# Substitutions in a nanobody modelled against molybdopterin converting factor

The target was molybdopterin converting factor, a protein of molybdenum cofactor biosynthesis. Its site combined strand residues with neighbouring loops and a short stretch of helix. The binder was a nanobody of 120 residues. Nothing was tested in the laboratory, so all structures and effects on binding are computed predictions.

Target sequence: MEIQIISFGKISEFIAHQKLEISDISNTDELKAYLETSFPLLSNMKYKLSLNKDIVQENTAISNQDTVGIMPPFSGG

Starting nanobody: QVQLQESGGGLVQPGGSLRLSCAASGLTFSLNDFSWYRQAPGKERELVATTGDSGIYTQYADSVKGRFTISRDNAKNTVSLQMNSLKPEDTAVYYCNLLAAGPRSLIDYWGQGTQVTVSS

In silico complex, binder last:
């Protein structure tokens, strides 16, 4: 399946906005494992995912053509 | 609440230049992308350029690469689009967009649009 990645903050310095072709991944927990393998810097930092603009708070199914955001933890201001 | 106000549109001859500006007020989220979109009559809105919160990441539509430059000033919460070598096909309403990372969701904010007309 294909998903669209968007990145924010310092994460955008090492993960570009891109389309990502993935296989054998069906949910956000599996996607996190894939991303940390593909981009090892993620393993050493806190980050959050969004799925179709909703911040991921629990393991959630991923569908073809979904948009996934990757960002540092929220902070106001 | 976040509000975006665009300025700088107008009528210009082919080959001319315009500089669009967009000021954000009420912005409290530090993680955000500014973008410029445009919509010509009878067409879908299309992405023109994007810049990330640090200003380091930039992306341009192929049709404007080399002619347009996006920049942002985080002290003033403004984004600008320098448009050079304008062509009739650049005629559109240009919209400022801010995609902000909130605590529960990403939030899109849109300006009202500013008309750019390129004609001889």
């Amino acid at each position: 399946m294909e998903i669209q990645i968007i990145s924010f903050g310092k994460i955008s310095e090492f993960i570009a906005h891109q389309k990502l072709e993935i296989s054998d991944i069906s949910n956000t927990d599996e996607l996190k494992a894939y991303l940390e393998t593909s981009f090892p810097l993620l393993s050493n930092m806190k980050y959050k995912l969004s799925l179709n603009k909703d911040i991921v708070q629990e393991n959630t199914a991923i569908s073809n053509q979904d948009t996934v955001g990757i960002m540092p933890p929220f902070s106001g201001g | 609440q976040v509000q975006l106000q665009e300025s700088g549109g107008g009528l210009v001859q082919p080959g001319g230049s315009l500089r669009l500006s967009c000021a954000a007020s009420g912005l409290t989220f530090s993680l955000n992308d500014f973008s410029w979109y445009r919509q010509a009559p009878g067409k879908e809105r299309e992405l023109v350029a994007t810049t990330g919160d640090s200003g380091i990441y930039t992306q341009y539509a192929d049709s404007v690469k080399g002619r347009f430059t996006i920049s942002r000033d985080n002290a003033k919460n403004t984004v600008s689009l320098q448009m050079n070598s304008l062509k009739p096909e650049d005629t559109a309403v240009y919209y400022c967009n801010l995609l902000a990372a909130g605590p529960r969701s990403l939030i899109d904010y849109w300006g009202q649009g500013t008309q750019v007309t390129v004609s001889s």

Numbering runs sequentially along each chain and follows no antibody scheme. The site presented hydrophobic F8, M71, P72 and F74 alongside polar H17 and K53, and the nanobody met it with all three complementarity-determining regions (CDRs). Substitutions always refer to the binder, and each trial was built on and compared with the best design so far.

## Trial 1. F29I+P103A+L106F

F29I+P103A+L106F was predicted to impair binding severely. Binder F29 in CDR1 and P103 in CDR3 had rested on target F74, while CDR3 residue L106 lay against target F8, S50, K53 and M71. The variant could not be placed with confidence, and no single substitution could be blamed.

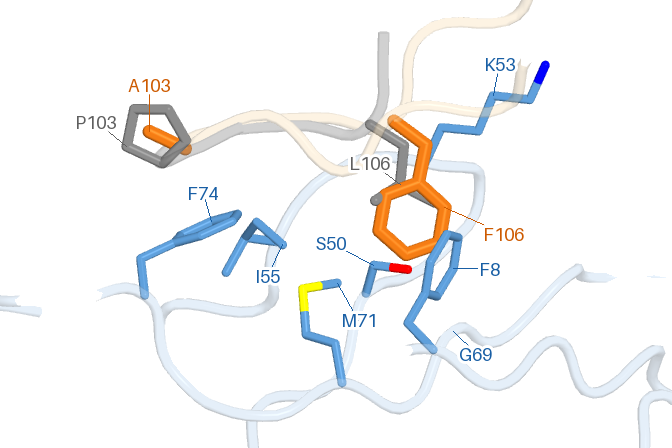
L106F and P103A near target F8, K53, M71 and F74, with old side chains gray, new ones orange and target residues blue. Throughout, dashed lines are the polar contacts of just the one model drawn; only those that persist from model to model count as bonds in the text.

## Trial 2. L106N

L106N alone was expected to reduce affinity sharply, and no reliable pose emerged. Asparagine could in principle have kept leucine's backbone hydrogen bond with target K53, so the likelier problem was a polar amide replacing hydrocarbon beside target F8 and M71.

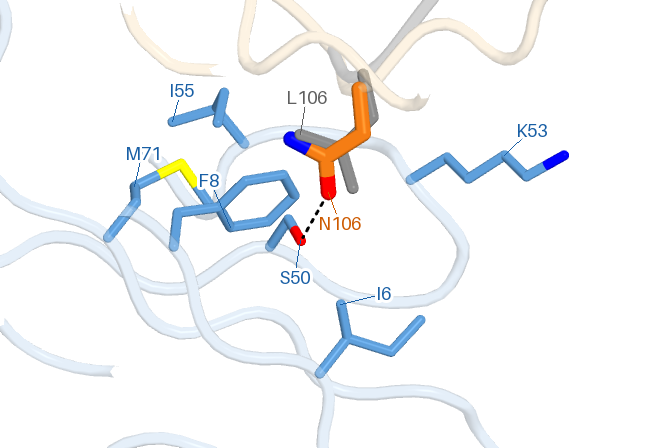
L106N among target F8, S50, K53 and M71.

## Trial 3. L99A

L99A was predicted to be highly damaging. This CDR3 leucine had packed against target F8, and the alanine variant had no dependable binding mode. A methyl group was probably too short to cover the aromatic ring.

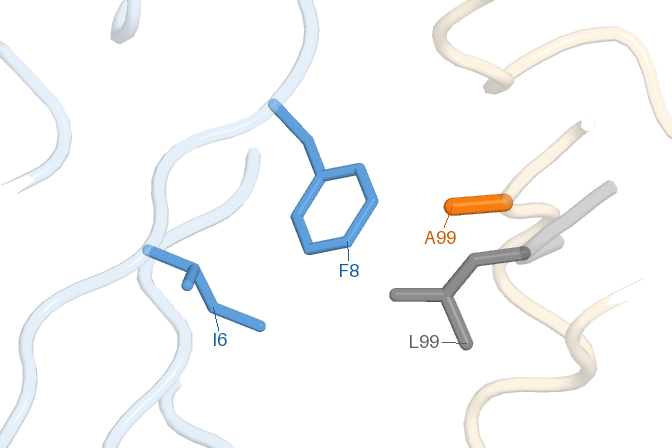
L99A beside target I6 and F8.

## Trial 4. L31E+D53S

L31E+D53S was predicted to impair binding. In CDR1, glutamate kept leucine's contact with target P72 but set a charge against a nonpolar ring. In CDR2, serine lost aspartate's hydrogen bond to the target G9 backbone and only grazed G9 and K10. Either change could have been responsible.

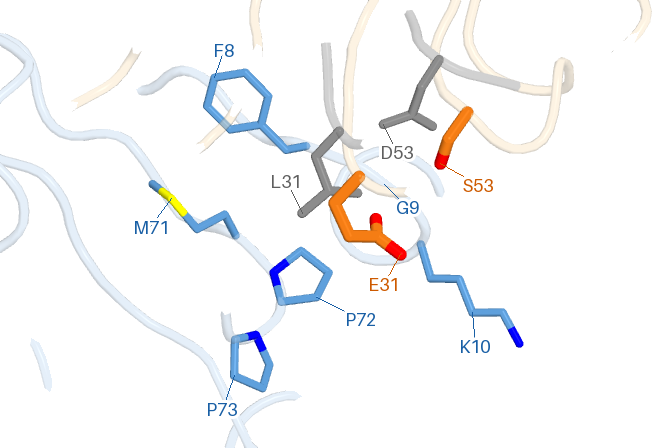
L31E and D53S near target G9, K10 and P72.

## Trial 5. S54M+R104W

S54M+R104W was expected to enhance affinity, and both substitutions were carried forward. CDR2 serine 54 had lacked a steady partner, whereas methionine reached target G9 and E13. In CDR3, tryptophan kept arginine's backbone hydrogen bond with target I55 and also packed against target Q57. The added packing may explain the gain, though neither substitution was tested alone.

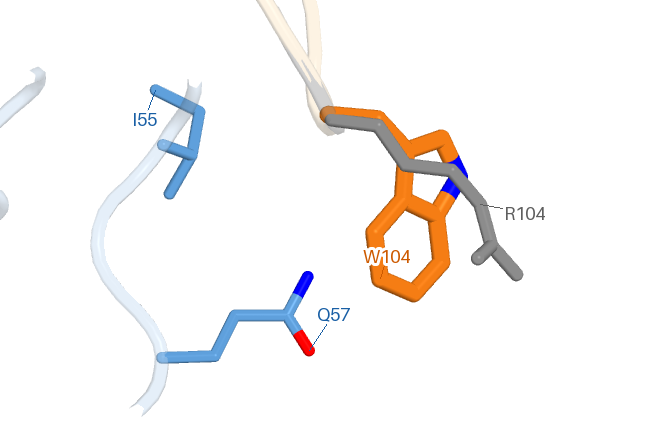
R104W beside target I55 and Q57.

## Trial 6. Y57W

Y57W was predicted to weaken binding. The CDR2 tyrosine had lain against target H17, and tryptophan touched both H17 and A16. The broader contact did not account for the decline, although the larger ring may have fitted less comfortably.

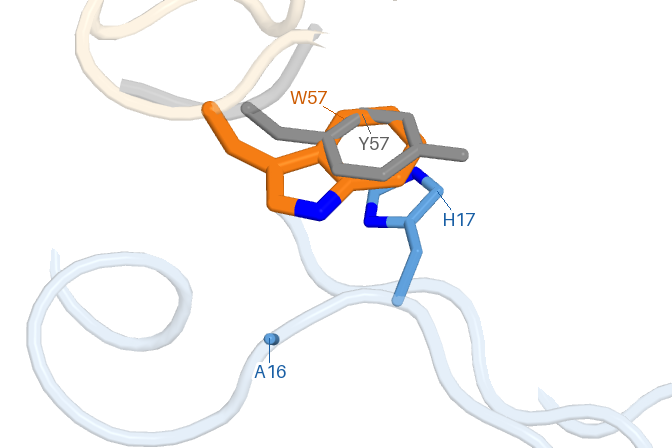
Y57W next to target A16 and H17.

## Trial 7. G102W

A large loss of affinity was expected from G102W. Glycine and tryptophan alike only brushed target I55 and F74, so the contacts offered no explanation. So bulky a residue may have strained the CDR3 loop.

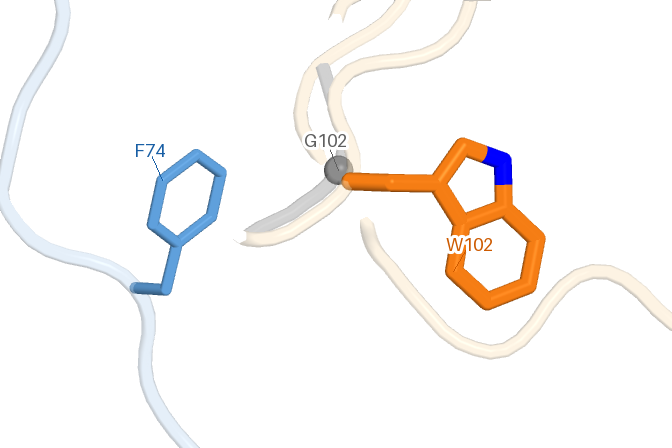
G102W near target F74.

## Trial 8. S105I

S105I was predicted to be damaging. Like the CDR3 serine it replaced, isoleucine barely reached target K53, D54 and I55. It added hydrophobic bulk without new packing, but the contacts left the cause of the decline open.

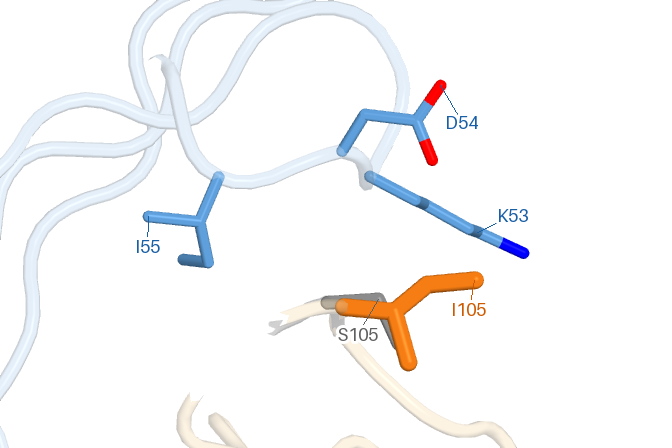
S105I alongside target K53, D54 and I55.

## Trial 9. M54H+L106Q

M54H+L106Q was predicted to impair binding greatly, and the complex could not be modelled confidently. The pair replaced the methionine on target G9 and E13 and the leucine on target F8 and M71. A polar amide at binder position 106 recalled trial 2, although histidine may also have contributed.

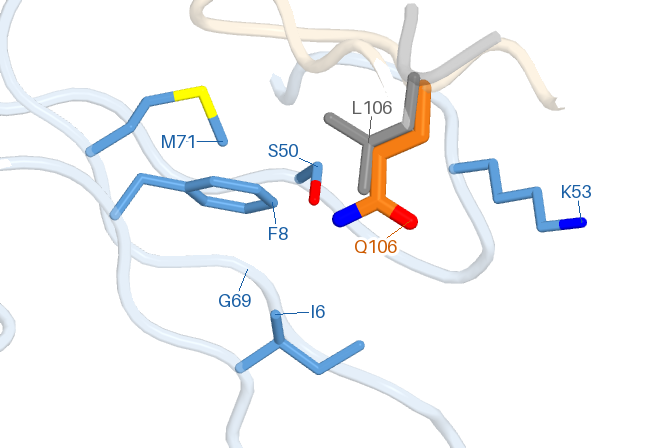
L106Q, laid onto the earlier design's pose, near target F8, S50, K53 and M71.

## Trial 10. A101I

A101I was expected to reduce affinity. The CDR3 alanine had scarcely touched target M71 and F74, while isoleucine packed against F8 and M71. These seemingly suitable contacts did not explain the result, and hydrophobicity alone appeared insufficient here.

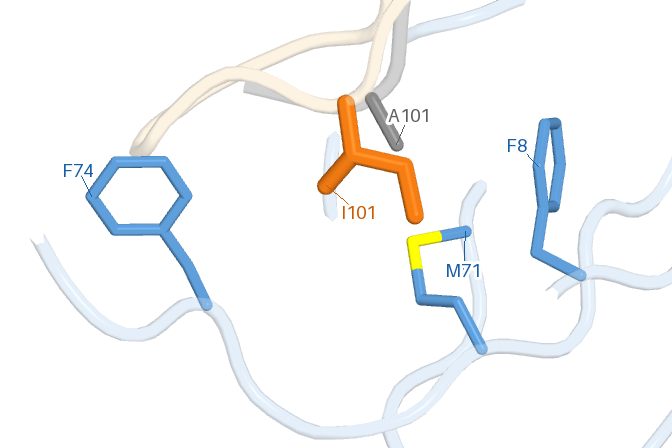
A101I facing target F8, M71 and F74.

## Trial 11. S105P+L106T+D108N

S105P+L106T+D108N was predicted to be very damaging and gave no trustworthy pose. Proline constrained the CDR3 backbone at a position of slight contact, threonine shortened the side chain facing target F8 and M71, and asparagine removed the charge behind the salt bridge from binder D108 to target K53. Their effects could not be separated.

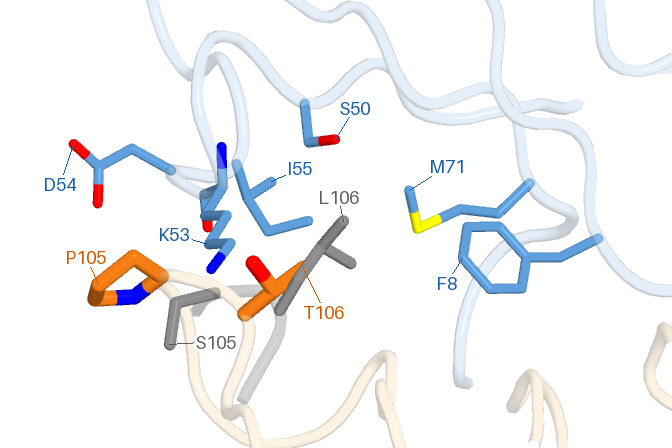
L106T and S105P, laid onto the earlier design's pose, near target F8, K53, I55 and M71.

## Trial 12. L106D+D108W

With L106D+D108W, affinity was expected to fall steeply. Again no confident placement was found. Aspartate brought charge to the position facing target F8 and M71, and tryptophan could not form the salt bridge with target K53. Both changes plausibly worked against the interface.

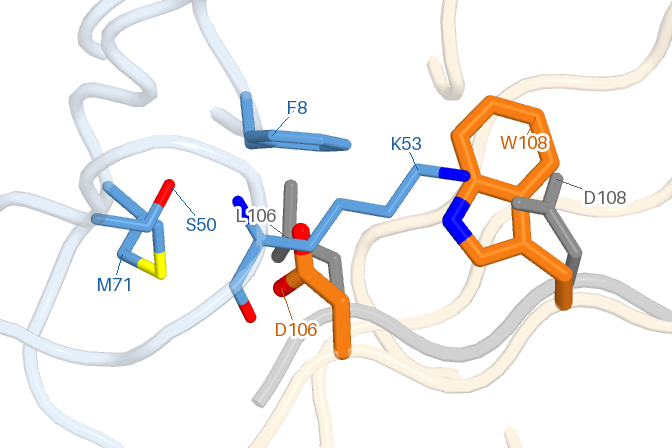
L106D and D108W, laid onto the earlier design's pose, around target F8, K53 and M71.

## Trial 13. I56T+Y57N+L106Q

I56T+Y57N+L106Q was predicted to impair binding heavily, leaving the pose uncertain. In CDR2, I56 had packed against target E13 and Y57 against target H17. Both became smaller and more polar, but the simultaneous loss of binder L106 obscured their importance.

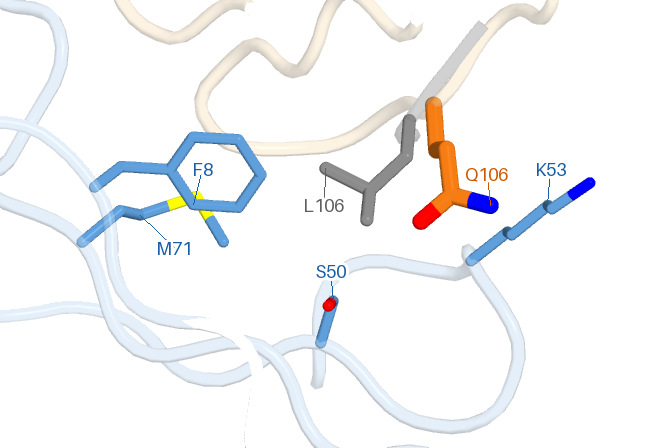
L106Q, laid onto the earlier design's pose, against target F8, S50, K53 and M71.

## Trial 14. D33N

D33N was predicted to improve binding and joined the best design so far. The CDR1 aspartate had hydrogen-bonded to target H17, whereas asparagine bonded to the target S7 backbone and packed against F8. A neutral amide, able to donate hydrogen bonds, probably suited this strand better than a carboxylate.

The surroundings shifted too. Binder Y57 gained packing on target S12 and A16 and a hydrogen bond to the H17 backbone. Binder L31 lost contact with target F8, and binder M54 with target G9 and E13.

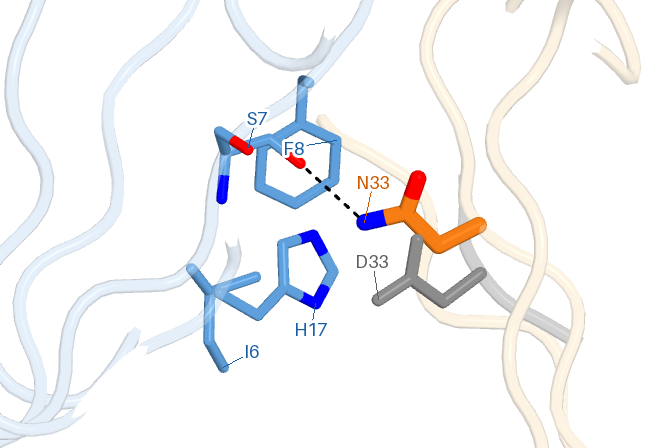
D33N near target S7, F8 and H17.

## Trial 15. G102I+P103Y+S105W

G102I+P103Y+S105W was expected to reduce affinity. Isoleucine found no steady partner, tyrosine exchanged proline's packing on target F74 for G76, and tryptophan remained as marginal as serine. Binder L31 gained target F8 and M71, while binder A101 lost its contact with F8. Giving up the F74 contact was one possible cause.

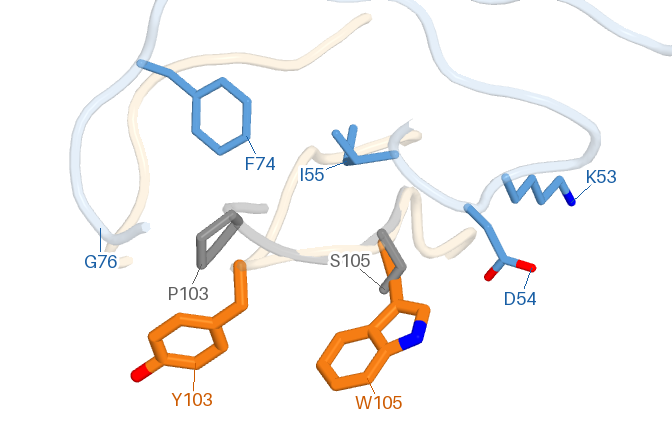
P103Y and S105W near target K53, I55, F74 and G76.

## Trial 16. Y57A+L106S

Y57A+L106S was predicted to be severely damaging. Alanine still touched target S12, A16 and H17. Serine kept its contact and backbone hydrogen bond with target K53 but lost F8, S50 and M71, suggesting that the bond could not replace leucine's packing. Other contacts also shifted, including the loss of binder Q59's hydrogen bond to the target H17 backbone, so the cause was not isolated.

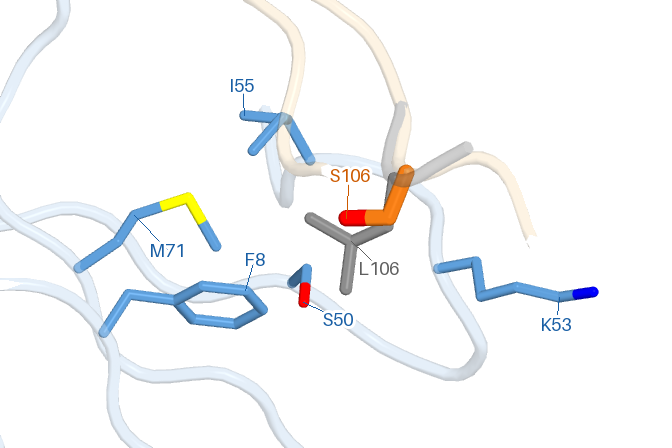
L106S opposite target F8, S50, K53 and M71.

## Trial 17. D53E+L99Y+S105K

D53E+L99Y+S105K was predicted to impair binding. Glutamate packed against target G9 but lacked aspartate's hydrogen bond to it. Tyrosine kept leucine's contacts with target I6 and F8 and added K53, while lysine, like serine, only skimmed target K53, D54 and I55. Binder L106 also reached I55. The contacts did not single out a cause.

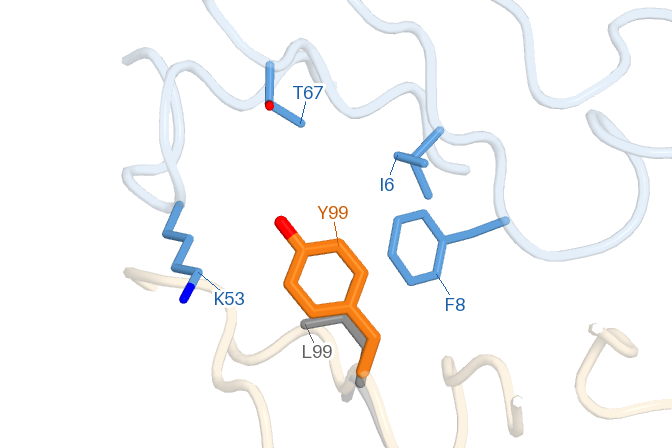
L99Y among target I6, F8 and K53.

## Trial 18. D53S+A101Y+G102T

D53S+A101Y+G102T was predicted to be advantageous, and all three substitutions were retained. Where alanine had packed only against target F8, tyrosine covered F8, M71 and F74 and hydrogen-bonded to the P72 backbone. Serine gave up the bond to target G9, and threonine stayed peripheral. Binder P103 gained a backbone hydrogen bond to target Q57, and binder L99 lost target I6.

Tyrosine offered both a ring and a hydroxyl, which isoleucine had lacked in trial 10. It was the likeliest source of the gain, though it was not tested alone.

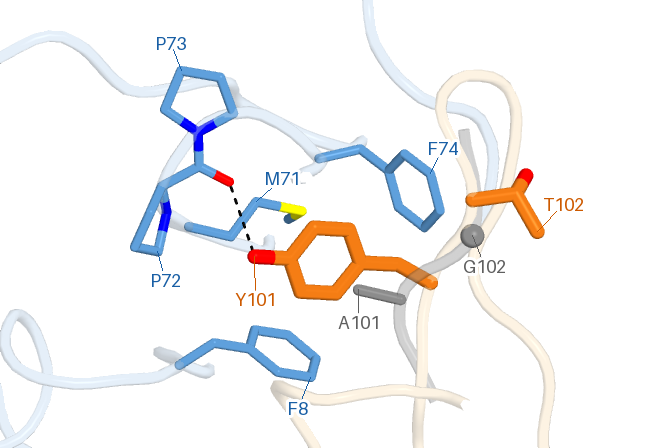
A101Y and G102T near target F8, M71, P72 and F74.

## Trial 19. L99I+Y101E

L99I+Y101E was expected to reduce affinity drastically. Isoleucine preserved the packing on target F8. Glutamate formed a salt bridge with target K48 and still touched M71, but lost F8, F74 and the bond to P72. Binder P103 lost target F74 and Q57, although binder L31 regained F8. The salt bridge apparently could not compensate for the ring, but L99I may have shared responsibility.

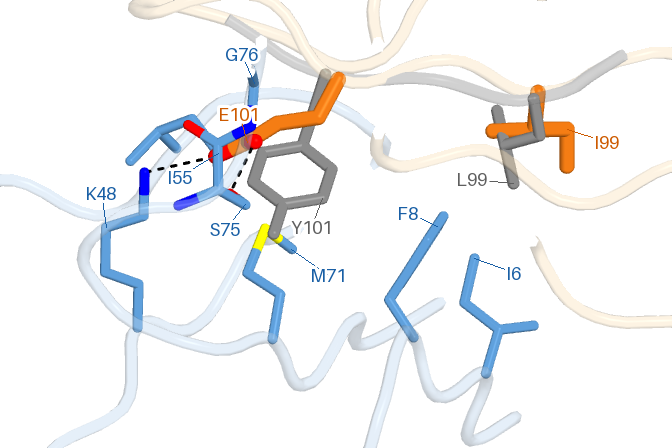
Y101E and L99I near target F8, K48 and M71.

## What the target wants from a binder

The best design overall came from trial 18 and carried D33N+D53S+S54M+A101Y+G102T+R104W. Its interface was modelled with confidence, and it was predicted to bind far better than the starting nanobody.

Final nanobody: QVQLQESGGGLVQPGGSLRLSCAASGLTFSLNNFSWYRQAPGKERELVATTGSMGIYTQYADSVKGRFTISRDNAKNTVSLQMNSLKPEDTAVYYCNLLAYTPWSLIDYWGQGTQVTVSS

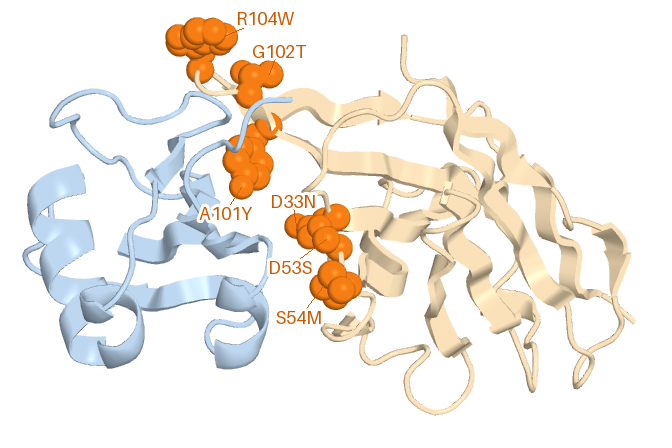
The whole final complex, with the target pale blue, the binder pale orange and side chains that differ from the start as orange spheres.

The predictions favored hydrophobic cover for target F8 and M71. Binder L106 met both, and every variant that replaced it fared far worse, though only asparagine was tried alone. Leucine at binder position 99 also covered F8, and tyrosine at 101 combined aromatic packing with a hydrogen bond to the target backbone. At binder position 33, neutral asparagine was preferred to aspartate.

Around this core, binder F29 and P103 rested on target F74, L31 on target P72, and Y57 and Q59 on target H17. Binder W104 and L106 formed backbone hydrogen bonds with target I55 and K53, respectively, and acidic D108 paired with K53. Most of these supporting roles were not tested individually.

The predictions argued against polar or shortened side chains at binder position 106, alanine at 99, isoleucine at 101 or 105, and tryptophan at 57 or 102. Extra bulk or contact was not enough by itself: the favored design kept the patch around target F8 covered and placed hydrogen-bonding groups where the target backbone could meet them.